# A nanobody on the strands and loops of a PadR regulator

The starting design is a 116-residue nanobody (VHH) that sits across the strands and adjoining loops of its target, a transcription regulator PadR N-terminal domain-containing protein from Lactobacillaceae. All structures and binding outcomes here are computed, and none has been checked by experiment.

Target sequence: MKQAPLLKGALEGCVLAIISEQDFYGYQLIQQLHQSDLKSINGGTLYPLLAKLEKNGALTSYIAPSPDGPDRKYFHLTPTGFEQLTDFKKHWFDFSKQTTEILRRFTK

Starting nanobody: QLQLVESGGGLVQAGGSMRLSCAASGSSLVIFSGWHRQAPGKQRELVAAIIKGGTIYDDSVKGRFTISRDNTKNTVYLQMNSLKVEDTAVYYCARIDKAYPSKMYWGQGTQVTVSS

A model of the two together, with the target as the first chain:
Amino acid sequence: MKQAPLLKGALEGCVLAIISEQDFYGYQLIQQLHQSDLKSINGGTLYPLLAKLEKNGALTSYIAPSPDGPDRKYFHLTPTGFEQLTDFKKHWFDFSKQTTEILRRFTK
Amino acid sequence: QLQLVESGGGLVQAGGSMRLSCAASGSSLVIFSGWHRQAPGKQRELVAAIIKGGTIYDDSVKGRFTISRDNTKNTVYLQMNSLKVEDTAVYYCARIDKAYPSKMYWGQGTQVTVSS
């Protein structure tokens, strides 16, 4: 599924936020997103995003054992990624406030 | 370069307890800490691990073993209670340094022997 530009930006911030709490491998991240009702997100969307975030230095990855059998690739939030998450939170809250104000005033 | 020193192994009676330690030098920024064991004639297997925000235990040790970490000493511990003869193995500390996330560092191993 292709993401709309707005959803794509929001998804990136959501992924950083989830990984800030715990290291996860991809399947676990999909489960976390589904628990927050982002149920249309699948591996075809998530894994390219994780690759981009790793390439850009926001995430690092490592291979380690998992509770469910074979070794898995876990993702870990870097200091750069934490800074990106912090900036995303600020801009998202500002954007959401501004957008909501306009929508309420002009689309009754 | 991460260097690992295990200690605490030895001989213990079945039902007893033992605590293993793994001190690391060279880096304090570790993203994975784990214990593996290898019994005679068997493959090395995961016993317990710590990642950010979580712990992992092999089913055979759940409720009996506890992994913990002291970041101020850069040391990971394995508390082993209710030991069984089948827990006899060489126990290896394994860690991943944040600076080199593609490389798992291993200790030299410490023998744990559980007698009936």

Numbering runs sequentially along each chain and follows no antibody scheme. Target Tyr62 lies at the centre of the site, against binder Ile31 and Phe32 from CDR1, Ile51 from CDR2 and Ile96 from CDR3. On one side, the binder's framework Leu46 and CDR2 Ile56 rest on target Pro65 and Pro67, respectively. Elsewhere, binder Lys52 hydrogen-bonds to the backbone of target Ser20 and Asp23. Each round alters the baseline, the best design so far, and is judged against it.

## The pocket around target Tyr62

Round 1 tests F32L, and with it in place the target is predicted to be engaged worse than by the baseline. Binder Phe32 lies against target Tyr62, Ala64 and Pro65, whereas the variant cannot be placed reliably. Aromatic rings stack well on proline, and leucine probably lacks the broad face this surface needs.

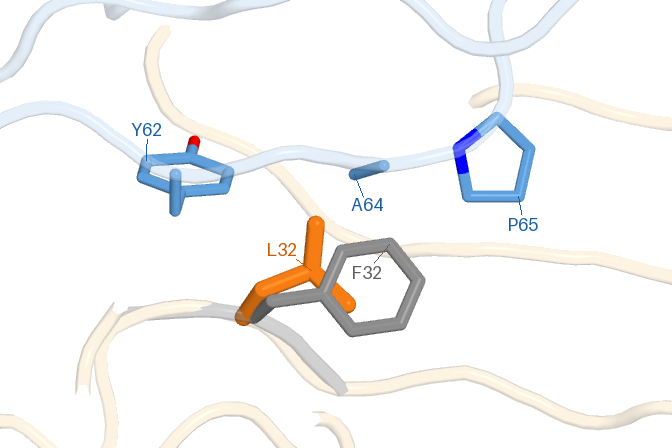
F32L laid onto the earlier pose, with the old side chain in gray, the new one in orange, and target Tyr62, Ala64 and Pro65 in blue. Dashes in these pictures mark polar contacts in a single prediction; the text goes by what most predictions agree on, which may be fewer bonds.

Following I96T in round 2, the modelled complex shows impaired binding. Binder Ile96 presses on target Tyr62, and no dependable arrangement emerges with threonine. A smaller side chain bearing a hydroxyl plausibly covers the ring less well.

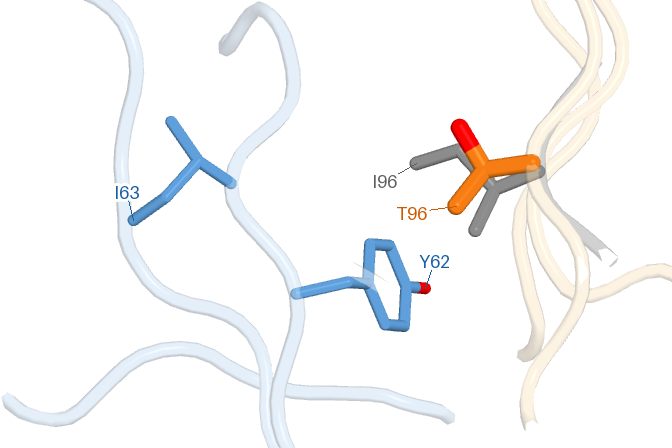
I96T laid onto the earlier pose, beside target Tyr62 and Ile63.

After F32Y/K52F in round 3, the complex is computed to be less stable. The variant has no well-defined binding mode. Tyrosine adds a hydroxyl to the ring beside target Ala64 and Pro65, while phenylalanine cannot donate lysine's side-chain hydrogen bond to target Ser20. Either change could be responsible.

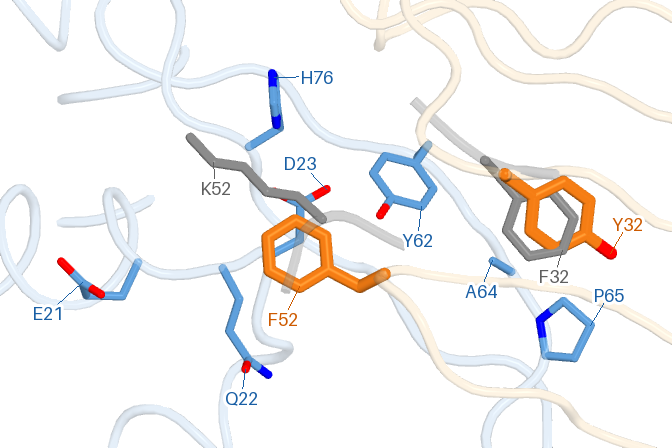
F32Y/K52F with target Glu21, Gln22, Asp23, Tyr62, Ala64, Pro65 and His76.

For the I31Y/G53H variant of round 4, binding is expected to decrease relative to the baseline. Binder Ile31 sits against target Tyr62 and His76, and binder Gly53 skims target Glu21 and Gln22. Both replacements add bulk and may crowd the site, though the variant's position is too uncertain to show this.

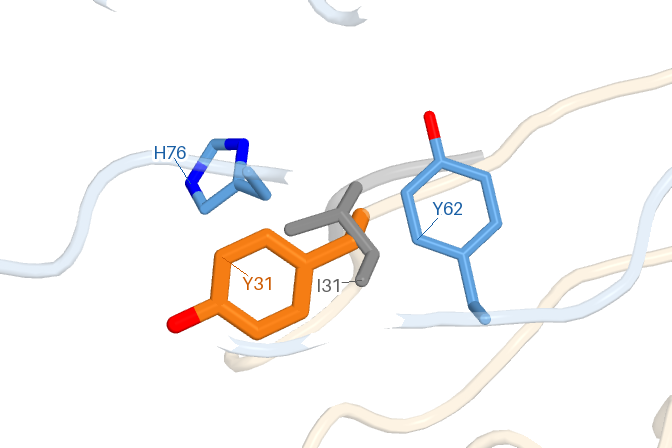
I31Y laid onto the earlier pose, beside target Tyr62 and His76.

In round 5, the predicted effect of I96V on binding is a decrease. The contact of binder Ile96 with target Tyr62 again gives way to an unresolved interface. Valine is nonpolar and just one carbon smaller, so this result and the threonine one together suggest that reach matters here.

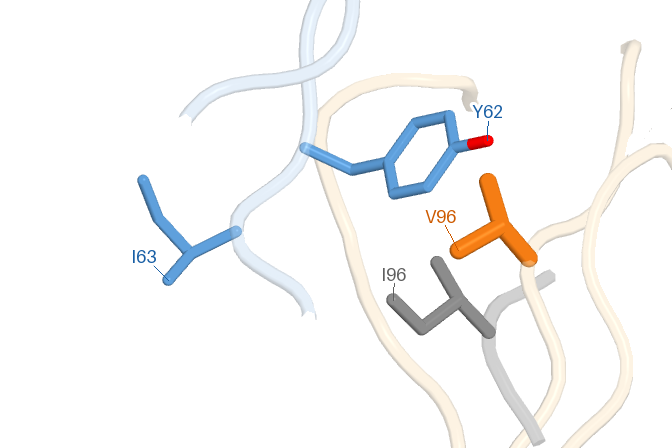
I96V beside target Tyr62 and Ile63.

## The CDR3 rim and the CDR1 contact

Edited by K98S/S102R in round 6, the nanobody is predicted to bind more strongly, and the pair enters the baseline. Binder Lys98 only grazes target His76 and Pro79, and serine there makes no lasting contact. Binder Ser102 has no stable partner, while arginine just reaches target Glu54. Moving a positive charge toward that carboxylate may help, but such light contacts cannot assign the gain to either substitution.

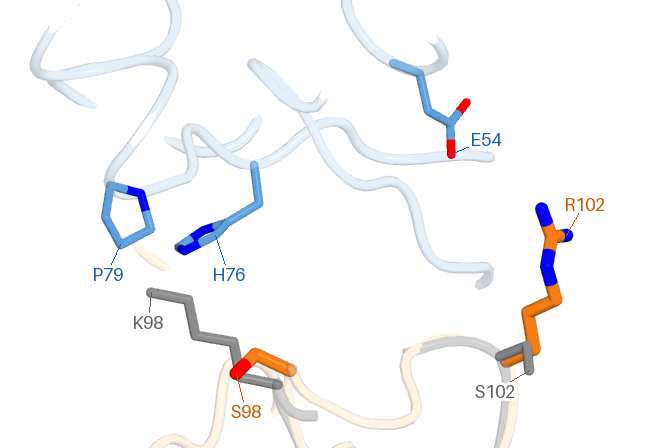
K98S/S102R with target Glu54, His76 and Pro79.

With I31L in place in round 7, the model engages the target better, and the substitution is carried forward. Leucine keeps isoleucine's contacts with target Tyr62 and His76, extends to target Thr60, and gains a backbone hydrogen bond to Tyr62. Binder Phe32 meanwhile loses its packing against that tyrosine. Leucine branches one carbon farther from the main chain, which may let CDR1 settle closer to the strand without added volume.

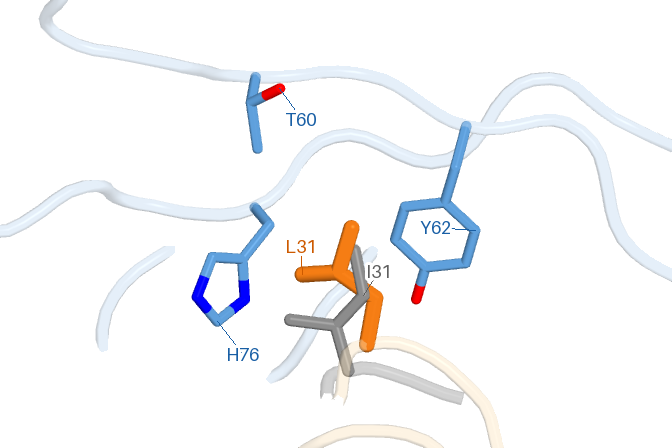
I31L among target Thr60, Tyr62 and His76.

## CDR2 and the flanking target loops

Following I56S/S98A in round 8, predicted binding is severely impaired. Binder Ile56 rests on target Ser66 and Pro67, binder Ser98 has no steady partner, and the variant finds no convincing fit. Lost nonpolar cover and a change in CDR3 conformation are both possible, but this pair does not separate them.

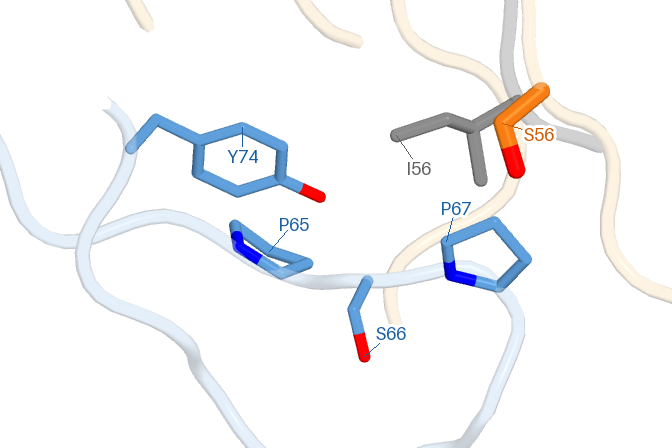
I56S laid onto the earlier pose, near target Pro65, Ser66, Pro67 and Tyr74.

After G53D/I56V in round 9, the computed complex is far less stable. Its geometry is unresolved. Valine trims the side chain facing target Ser66 and Pro67, while aspartate brings negative charge near target Glu21 and removes glycine's backbone freedom. Repulsion or loop strain is plausible, though neither is demonstrated.

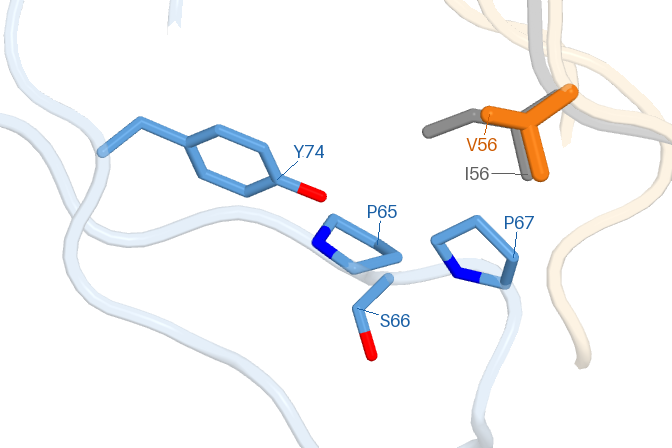
I56V laid onto the earlier pose, near target Pro65, Ser66, Pro67 and Tyr74.

For K52R/R102N in round 10, binding is expected to fall below the baseline. Binder Arg52 keeps lysine's bonds to target Ser20 and Asp23 and adds one to the backbone of target Ile19. In the current baseline, however, binder Arg102 forms a salt bridge with target Glu54 and a hydrogen bond to the backbone of target Ser61, and asparagine makes neither. Binder Leu31 and Ile51 also lose their packing against target Thr60 and Tyr62, respectively. Together these losses may outweigh the new bond.

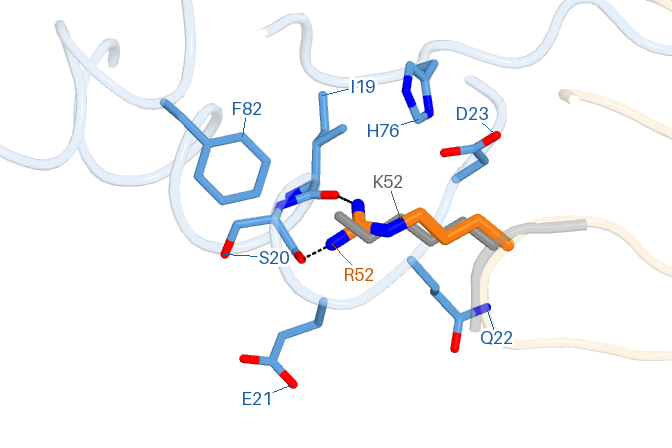
K52R with target Ile19 through Asp23, His76 and Phe82.

In round 11, the predicted effect of K52S/P101H is a large drop in binding. No trustworthy placement results. Serine is probably too short to reach the target Ser20 backbone as lysine does. Histidine replaces a proline that brushes target Thr60, Ser61 and Tyr62 and may hold CDR3 in shape, so either substitution could contribute.

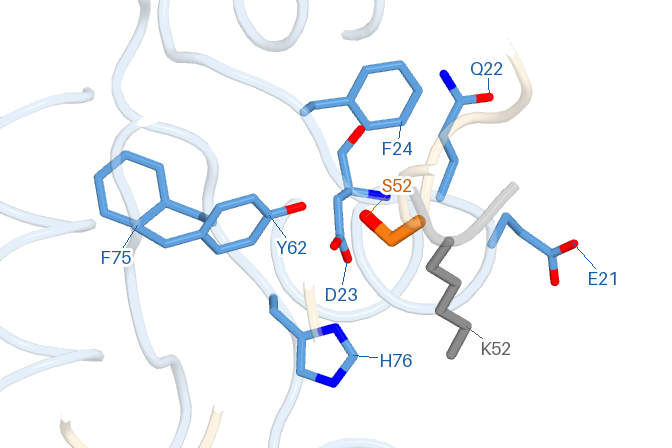
K52S laid onto the earlier pose, with target Glu21 through Phe24, Tyr62, Phe75 and His76.

Given K52R/A99Y in round 12, the nanobody is predicted to bind far less strongly. Yet binder Arg52 retains lysine's bonds and adds a hydrogen bond to the target Ile19 backbone, a salt bridge with target Asp23, and both bonding and packing with target His76. Binder Arg102 gains contacts with target Thr60, while binder position 99 holds no steady contact before or after.

As in round 10, binder Leu31 and Ile51 lose their packing against target Thr60 and Tyr62. Arginine at 52 may therefore gain polar bonds at the expense of the central fit, although the contacts do not explain the size of the drop.

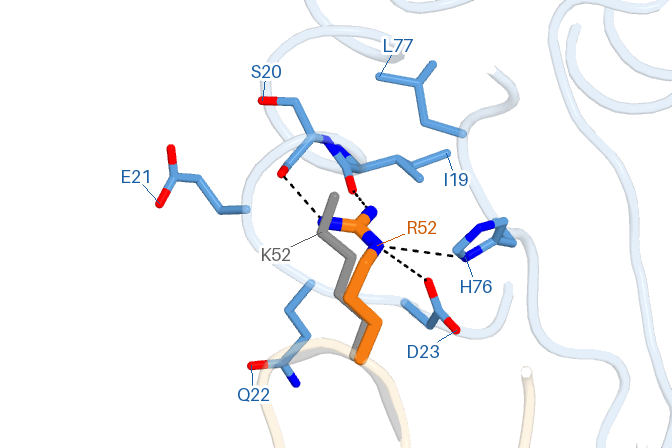
K52R with target Ile19 through Asp23, His76 and Leu77.

## The strand face and the Pro65–Pro67 loop of the target

With L31E/G53E in place in round 13, the target is predicted to be engaged far worse. Binder Leu31 covers target Thr60, Tyr62 and His76, whereas the variant has no settled orientation. One carboxylate would have to shed water to fill leucine's place, and the other would approach target Glu21. Both are likely to be costly.

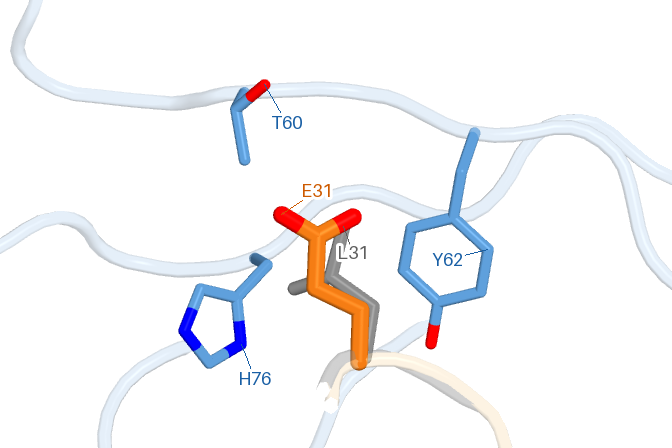
L31E laid onto the earlier pose, among target Thr60, Tyr62 and His76.

Following I56S/R102S in round 14, the modelled complex shows improved binding, and both substitutions join the baseline. Binder Ser56 keeps isoleucine's contact with target Pro67 but not with Ser66. Binder position 102, back to serine, gives up its bonds to target Glu54 and Ser61. In exchange, binder Leu46 gains packing against target Ser66 and Pro67, and binder Ile96 reaches target Ala64, suggesting a closer seating.

I56S also appears in the much poorer variant of round 8, so its outcome seems to depend on the accompanying changes. The Arg102 salt bridge is evidently dispensable in this model.

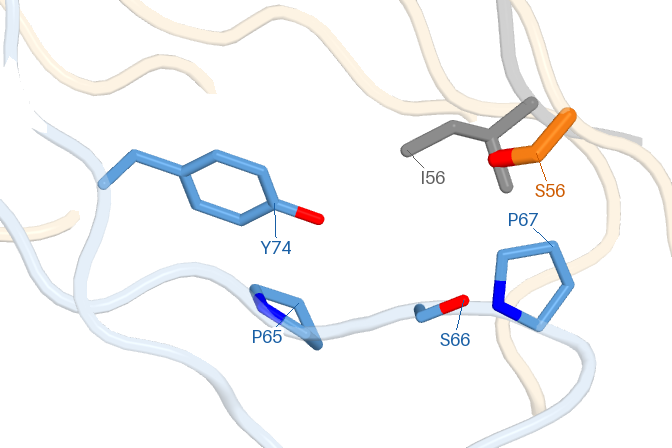
I56S near target Pro65, Ser66, Pro67 and Tyr74.

After I51Q/I96F in round 15, the complex is predicted to be far less stable. Binder Ile51 lies against target Tyr62 and Tyr74, and binder Ile96 against target Tyr62 and Ala64; the variant's contacts cannot be assigned. A polar amide at one position, a bulky ring at the other, or both may spoil the pocket.

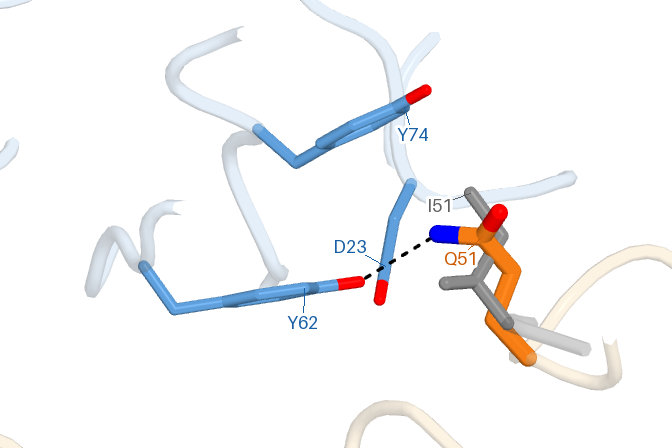
I51Q with target Asp23, Tyr62 and Tyr74.

For Y57F in round 16, binding is expected to stay about level with the baseline, which is retained. Either ring makes only glancing contact with target Pro67 and Asp68, so the hydroxyl appears to contribute little.

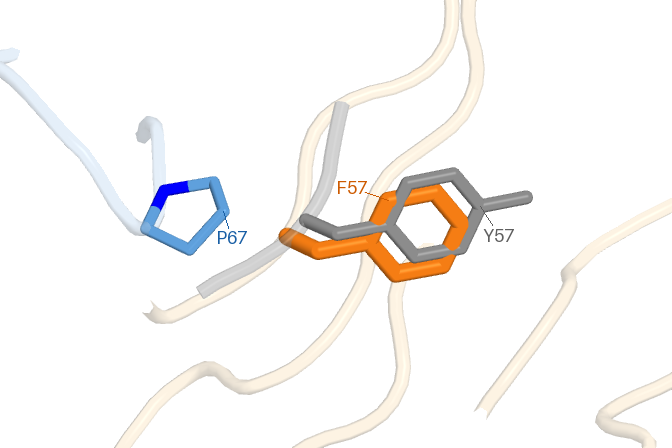
Y57F beside target Pro67.

## What the target asks of a binder

The best design in the series is that of round 14. It differs from the start by I31L/I56S/K98S and is predicted to bind far better, with a confidently modelled interface.

Its sequence: QLQLVESGGGLVQAGGSMRLSCAASGSSLVLFSGWHRQAPGKQRELVAAIIKGGTSYDDSVKGRFTISRDNTKNTVYLQMNSLKVEDTAVYYCARIDSAYPSKMYWGQGTQVTVSS

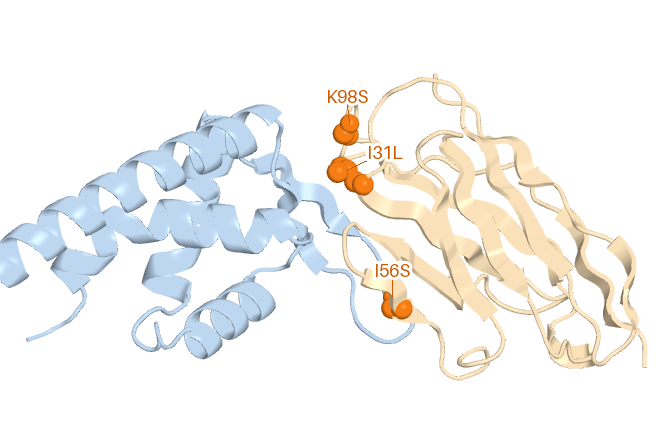
The whole final complex, with the target in pale blue, the binder in pale orange and the side chains that differ from the start as orange spheres.

The predictions favor a closely fitted nonpolar pocket around target Tyr62. On the binder, this means leucine at 31, phenylalanine at 32, and isoleucine at 51 and 96. Binder Leu46 and Met104 extend the surface onto target Pro65, and Leu46 and a small Ser56, in combination with Ser98 and Ser102, cover target Pro67. At the polar edge, they favor binder Lys52 bonded to the backbone of target Ser20 and Asp23, with Gly53 beside it.

They disfavor shrinking binder Phe32 or Ile96. On the evidence of paired substitutions only, they also argue against charge, polarity or extra bulk in the pocket, and against replacing binder Lys52 or Gly53. Added hydrogen bonds and salt bridges do not ensure better predicted binding, so preserving the packing around target Tyr62 comes first.